Scientist: The target is the molybdopterin synthase sulfur carrier subunit from Synechococcales: MAVSADLPSQVQVRLFAGLREAMGWSEQLVELAPAADATPHQLWRQLGLQPAHPPAGVRVAINQQFATWDASLAAGDELAFLPPISGG

The starting nanobody is: EVQLVESGGGVVQPGGSLRLSCAASGFTYDSPFLAWYRQAAGIERELIASIIDDGFTVYVDSVKGRFTISRDNSENTMYLQMNSLRAEDTGLYYCARSPENTFSDLYWGQGTLVTVSS

Modelled complex:
């Protein structure tokens, strides 16, 4: 049975490369904070990714399109945190 | 040693299509990071599309829906299908790969020129 026909504020988060290895997962449904701007920056903090300020080399994509860290997320979006360019 | 050779560039009218290829040699199959960049005159090279891991693709806004990145892992060849070309797509197109999945040392080709003119 589908669980959340209604609950409006989830996004699928994907991690790649070193981020995936550090966190131990590659995909997760994440509930968006109510009443707050839902942005990649907020989800980075909400998920406890380190460092708390995203490294300059990490890029974000929403629905397979490069996006800014302050872009708006909507329920049903896919957010990908892409590998950093710096720091081997 | 790694070599990347881009091909398929040319002159095309607005609305036209081109398919770019990036052939690699000396390259081990296990690199999961491949990308296309472009450089217009007077502008820094910009990332426009990437293909990650087993085929996760990402595009910048200006090309999404018009360009398709793909690769043939058995031939170490990456492609960029460019449709609905516009004047602003004019520039040198470079393929790039990271040997360590970190983008810290990108290997580049020499570029292939795409000119979209009416």
């Amino acid at each position: 049975m589908a669980v959340s026909a209604d609950l409006p504020s989830q996004v699928q988060v994907r991690l790649f490369a070193g981020l995936r290895e550090a966190m131990g997962w590659s995909e997760q449904l994440v509930e968006l904070a109510p009443a707050a701007d839902a942005t990649p920056h907020q989800l980075w903090r909400q998920l406890g990714l380190q460092p708390a300020h995203p490294p300059a080399g990490v890029r974000v994509a929403i629905n397979q399109q490069f996006a800014t860290w302050d872009a708006s997320l909507a329920a049903g979006d896919e957010l990908a945190f892409l590998p950093p360019i710096s720091g081997g | 040693e790694v070599q990347l050779v881009e091909s398929g560039g040319g002159v095309v009218q607005p609305g036209g299509s081109l398919r770019l290829s990036c052939a690699a040699s000396g390259f081990t199959y296990d690199s999961p990071f491949l990308a296309w960049y472009r450089q217009a005159a007077g502008i820094e090279r910009e990332l426009i599309a990437s293909i990650i891991d087993d085929g996760f693709t990402v595009y910048v806004d200006s090309v999404k829906g018009r360009f398709t990145i793909s690769r043939d892992n058995s031939e170490n060849t990456m492609y960029l299908q460019m449709n609905s070309l516009r004047a602003e797509d004019t520039g040198l197109y470079y393929c790039a790969r990271s040997p360590e999945n970190t983008f810290s040392d990108l290997y580049w080709g020499q570029g292939t020129l795409v000119t979209v003119s009416s």

All structures and binding outcomes here come from computer models of the interface, not from measurements.

With residues numbered sequentially along each chain, what does I52G/V58Q/T102N do to the binder?

Colleague: It is computed to be highly unfavorable, with no reliable pose. Originally, binder Ile52 rests against target Phe16 and Leu82, Val58 against target Ala61, Gln64, Gln65, Phe66 and Leu82, and Thr102 has no steady partner. Losing hydrophobic packing in CDR2 is a plausible cause.

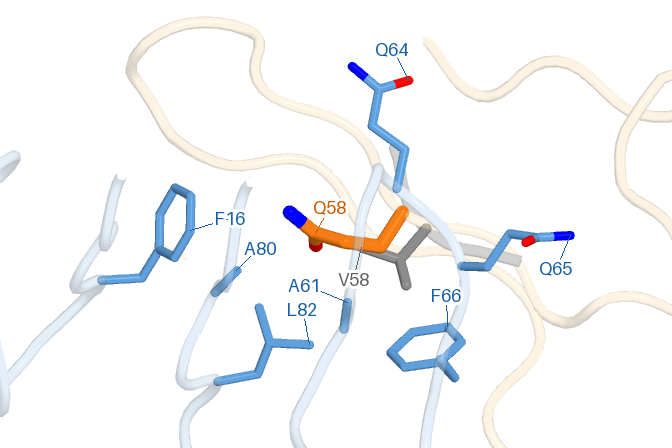
V58Q, with the old side chain gray, the new one orange, and target residues including Ala61, Phe66 and Leu82 blue. These views use one predicted model apiece and draw its polar contacts as dashes; only those that persist from model to model count as bonds in the text.

Scientist: How about I52P/Y59S/F103V?

Colleague: This variant is expected to be a much weaker binder, and its placement is uncertain. Proline may distort CDR2, where binder Tyr59 makes backbone hydrogen bonds with target Gln64 and Phe66. Shrinking Phe103 in CDR3 could also cost its contact with target Ile85.

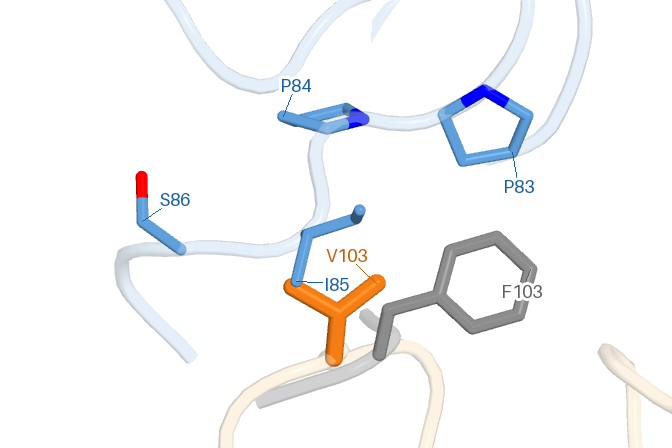
F103V beside target Pro83, Pro84, Ile85 and Ser86.

Scientist: And I52F/V58Q/N101F?

Colleague: That is computed to be very unfavorable, again without a dependable pose. Binder Asn101 only grazes target Ala17, so crowding at 52 or polarity at 58 seems the likelier cause.

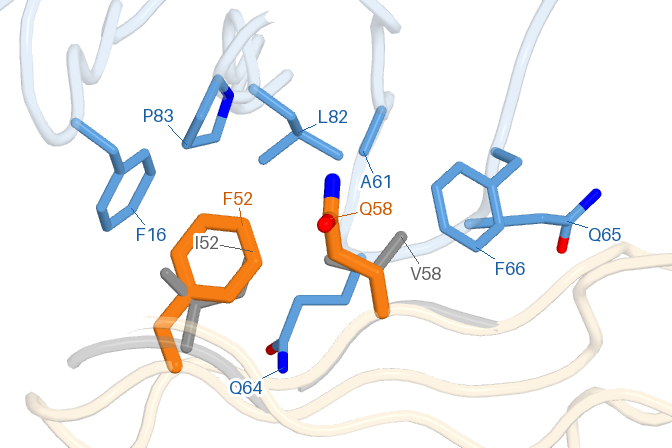
V58Q and I52F near target Phe16, Phe66 and Leu82.

Scientist: What does V58Y do alone?

Colleague: A far weaker binder is expected, with no clear docking position. The valine fits among target Ala61, Phe66 and Leu82, in a space probably too tight for tyrosine.

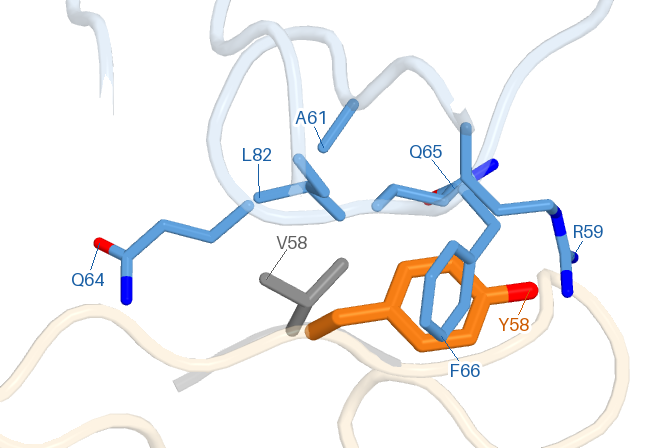
V58Y among target Ala61, Phe66 and Leu82.

Scientist: What about F56Q/Y59L/T102A?

Colleague: It is computed to be strongly unfavorable and cannot be placed reliably. Binder Phe56 in CDR2 lies across target Arg14, Phe16, Gln64, Glu78 and Ala80. Glutamine may cover that surface poorly, though the other replacements could contribute.

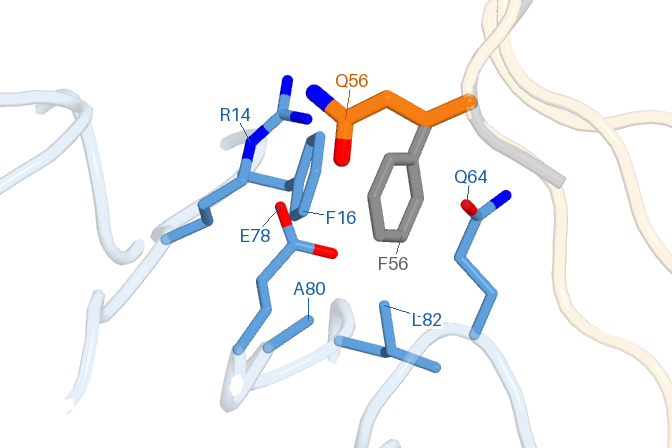
F56Q facing target Arg14, Phe16 and Glu78.

Scientist: And T57D?

Colleague: This replacement is computed to be favorable and enters the parent sequence. Binder Asp57 keeps the backbone hydrogen bond to target Gln64 but loses threonine's additional bond. Elsewhere, binder Tyr37 gains a hydrogen bond to the target's Ser86 backbone and contact with its Gly87, while binder Asp53 meets target Phe16. The benefit may therefore be indirect.

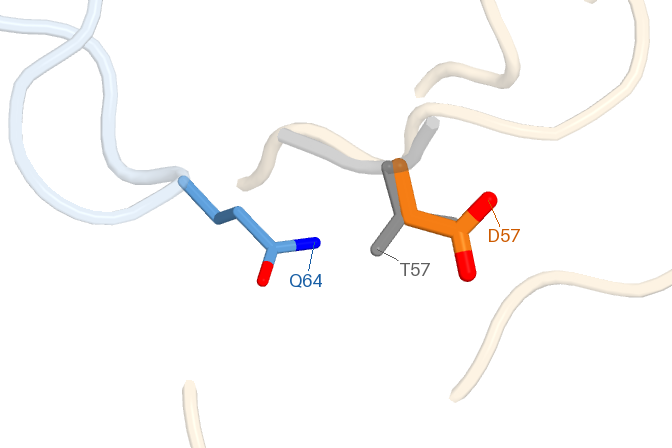
T57D beside target Gln64.

Scientist: On that parent sequence, how does F56I fare?

Colleague: It is expected to be a much weaker binder, lacking a trustworthy pose. Hydrophobicity alone seems insufficient: branched isoleucine probably cannot spread over target Arg14 and Phe16 as a flat ring does.

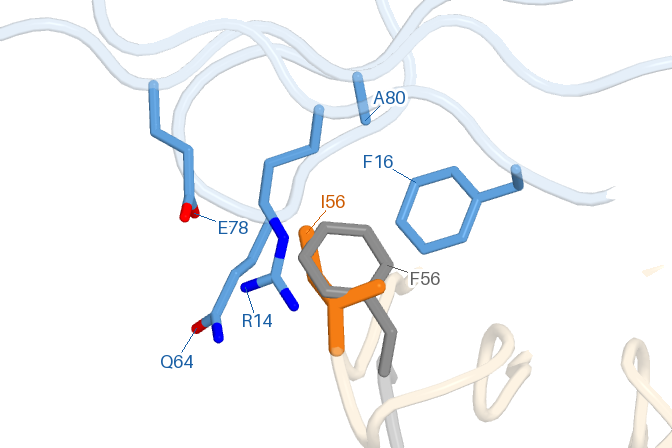
F56I near target Arg14, Phe16 and Ala80.

Scientist: What of D53E/F56L/Y59L?

Colleague: The combination is computed to be unfavorable. Binder Glu53 preserves the salt bridge to target Arg20, and Leu59 preserves the backbone pairing. However, Leu56 retains only target Phe16 among the ring's partners, and binder Asp57 loses its bond to target Gln64, which suggests trouble around 56.

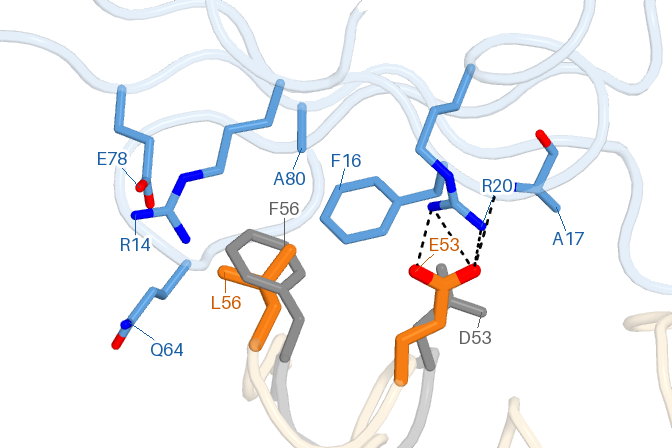
F56L and D53E with target Arg14, Phe16 and Arg20.

Scientist: And F33W/F56Y/D57T?

Colleague: A weaker binder is expected. Trp33 in CDR1 still touches target Ile85, Tyr56 adds a hydrogen bond to target Glu78, and Thr57 regains its extra bond to target Gln64. Binder Tyr37, though, lets go of target Ser86 and Gly87. Undoing T57D may outweigh the gains.

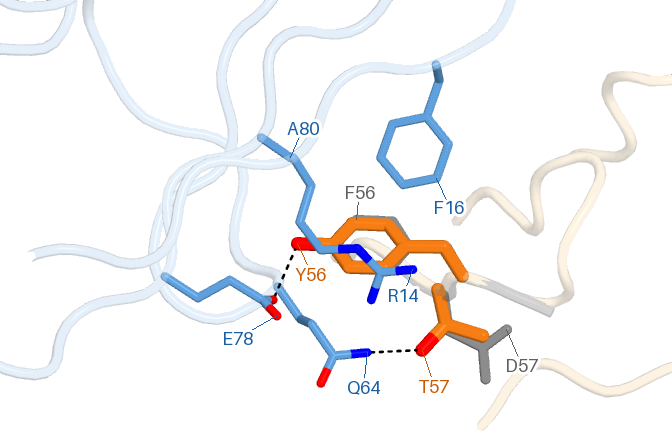
F56Y and D57T near target Gln64 and Glu78.

Scientist: What happens with S104G?

Colleague: It is computed to be unfavorable. Ser104 in CDR3 only brushes target Pro84 and Ser86. With glycine, however, binder Phe103 loses its backbone bond to target Ser86, Leu106 loses contact with that same residue, and Tyr37 leaves target Gly87. Glycine may loosen the loop.

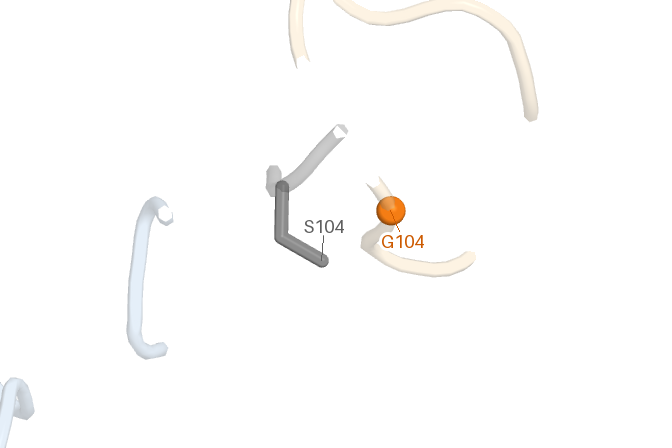
S104G, with no target residue close enough to be drawn.

Scientist: How about I52T/F56Y/F103H?

Colleague: This is expected to be a stronger binder and becomes the parent sequence. Binder Tyr56 keeps the ring's packing and hydrogen-bonds to target Glu78. Thr52 holds target Phe16 but not Leu82, while His103 gives up phenylalanine's contacts and merely grazes target Gly88. The pose shifts: binder Phe33 reaches target Leu82, Leu47 reaches target Arg59, and Asp57 adds a bond to target Gln64, although binder Tyr37 disengages. No single replacement can take the credit.

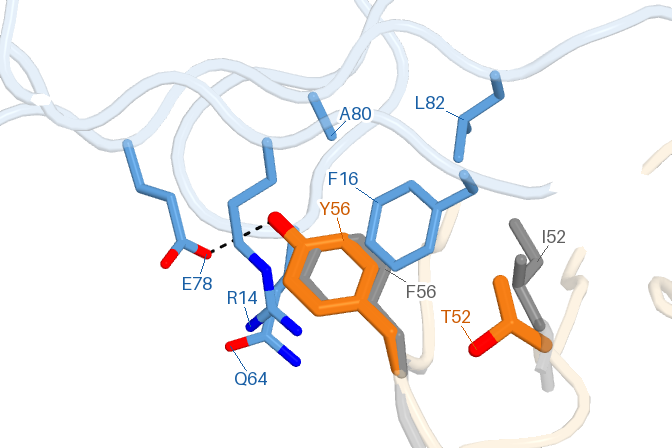
F56Y and I52T with target Phe16, Glu78 and Leu82.

Scientist: What does D54Y do?

Colleague: It is computed to be highly unfavorable, leaving the pose unresolved. Binder Asp54 forms a salt bridge with target Arg14, and tyrosine presumably hurts by exchanging that negative charge for bulk.

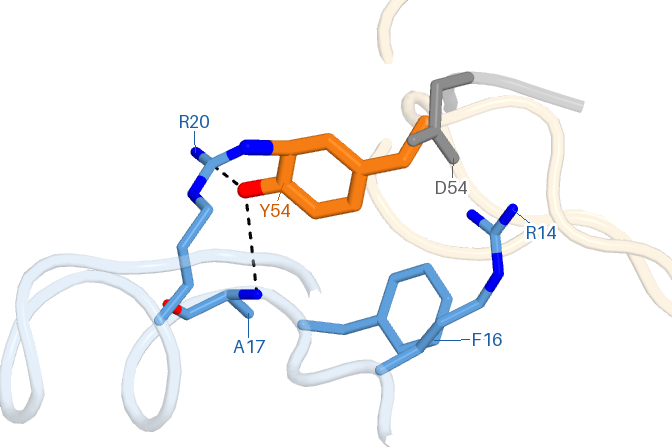
D54Y near target Arg14, Phe16 and Arg20.

Scientist: And F33Y/Y56S/V58Y?

Colleague: The variant is expected to be a far weaker binder, with no credible placement. Serine removes the ring that reaches target Glu78, and V58Y is already damaging alone. The effect of an added hydroxyl at binder position 33, beside target Leu82, Pro83 and Ile85, cannot be separated.

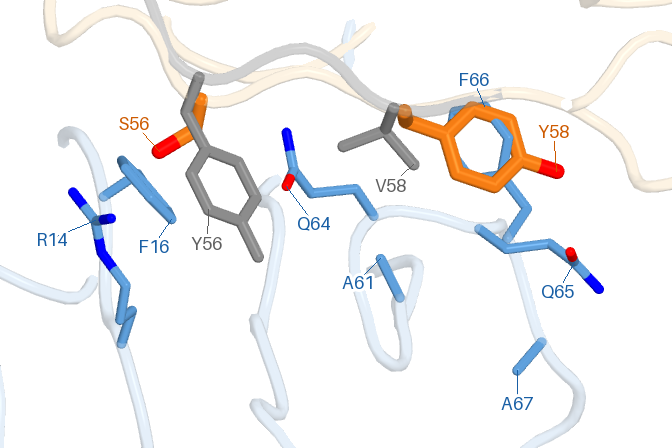
Y56S and V58Y with target Arg14, Phe16 and Phe66.

Scientist: What about A35K/T52P/S104D?

Colleague: These replacements are computed to be very unfavorable, and the pose is uncertain. Binder Ala35 and Ser104 lightly touch target Ile85 and Gly87, respectively. Charges may suit those spots poorly, or proline may bend CDR2 where Thr52 meets target Phe16.

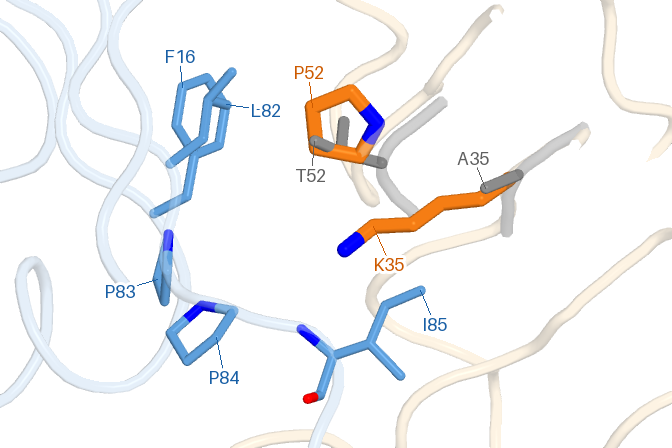
T52P and A35K near target Phe16 and Ile85.

Scientist: How does F33W/L34M/N101D fare?

Colleague: It is computed to be favorable, and all three join the parent sequence. Binder Trp33 keeps target Pro83 and Ile85 but loses Leu82. Positions 34 and 101 have no steady partners before or after, and binder Leu106 leaves target Ser86. These contacts do not explain the gain.

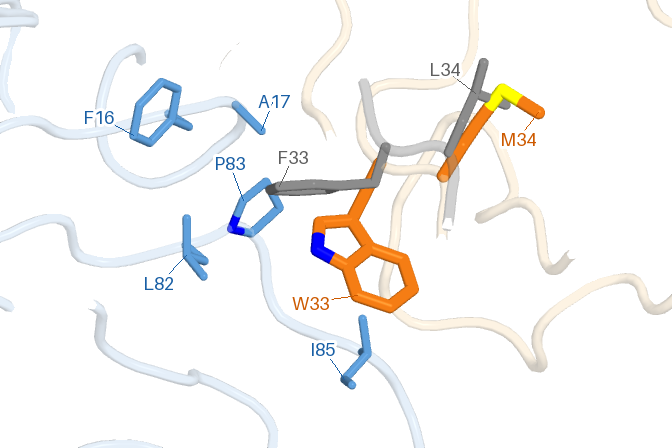
F33W and L34M with target Leu82, Pro83 and Ile85.

Scientist: And Y56H?

Colleague: A much weaker binder is expected. Histidine keeps the bond to target Glu78, but of tyrosine's broad packing only the contact with target Phe16 survives. Binder Val58 also loses target Leu82. The hydrogen bond apparently cannot compensate for a smaller ring.

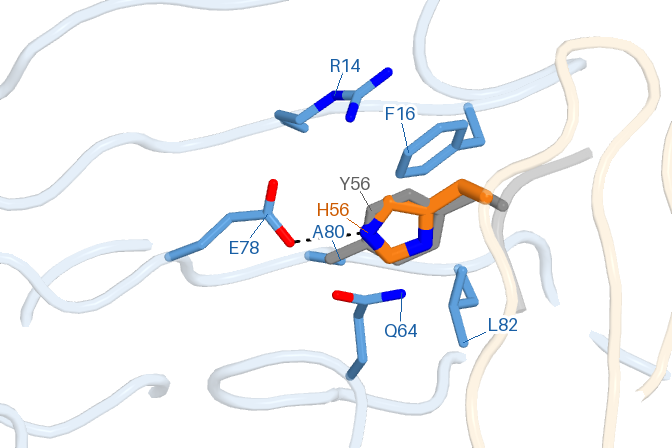
Y56H facing target Phe16, Glu78 and Leu82.

Scientist: What about D57T/V58I/D105P?

Colleague: That is computed to be strongly unfavorable. Binder Thr57 keeps its bonding to target Gln64, but Ile58 loses contact with that residue, and binder Val60 leaves target Phe66. Pro105 drops light contacts with target Ser86 and Gly87, though binder Leu106 regains the former. Extra bulk at 58, a stiffer CDR3 or the reversal at 57 could each contribute.

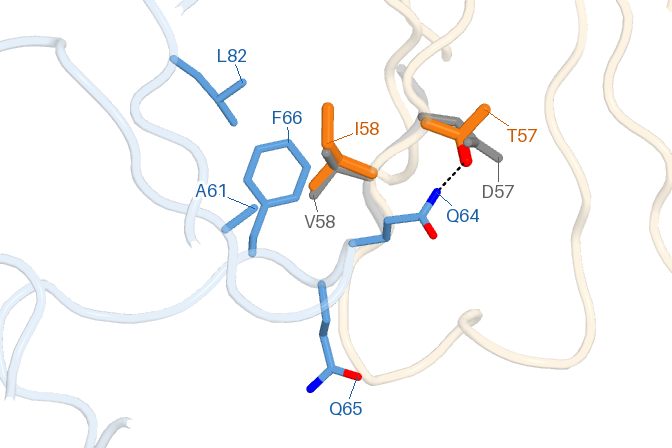
V58I and D57T beside target Gln64, Gln65 and Phe66.

Scientist: Which design is best overall?

Colleague: The one carrying F33W/L34M/I52T/F56Y/T57D/N101D/F103H. It is expected to be a much stronger binder than the start and has a confidently modelled interface: EVQLVESGGGVVQPGGSLRLSCAASGFTYDSPWMAWYRQAAGIERELIASITDDGYDVYVDSVKGRFTISRDNSENTMYLQMNSLRAEDTGLYYCARSPEDTHSDLYWGQGTLVTVSS

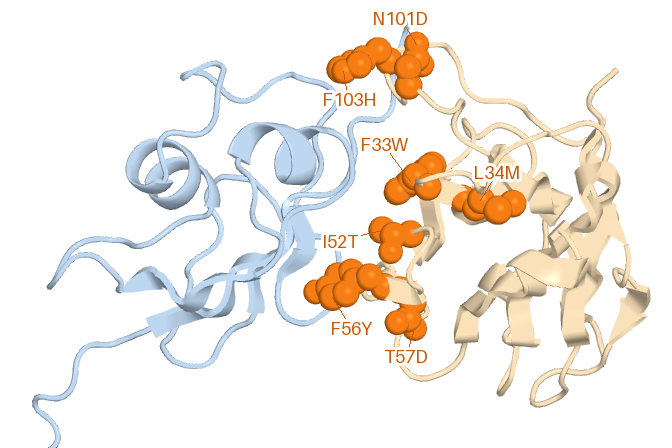
The final complex, with the target pale blue, the binder pale orange, and side chains that differ from the start as orange spheres.

Scientist: What does this target want from a binder?

Colleague: The predictions favor an interface centered on CDR2. Binder position 56 needs a broad aromatic ring over target Arg14, Phe16 and Ala80, with tyrosine also bonding to target Glu78. Position 58 suits compact valine against target Ala61, Phe66 and Leu82. Aspartate is favored at 54, opposite target Arg14, and at 57, beside target Gln64. The backbone at 59 pairs with target Gln64 and Phe66.

Around that core, binder Trp33 covers target Pro83 and Ile85, Thr52 meets target Phe16, and framework Leu47 and Val60 lie against target Phe66. The support for Trp33 and Thr52 comes only from combined replacements.

The predictions argue against smaller or nonaromatic residues at 56, bulk at 58, tyrosine at 54 and glycine at 104. Glutamine at 58 and glycine, proline or phenylalanine at 52 also look risky, although none appears alone.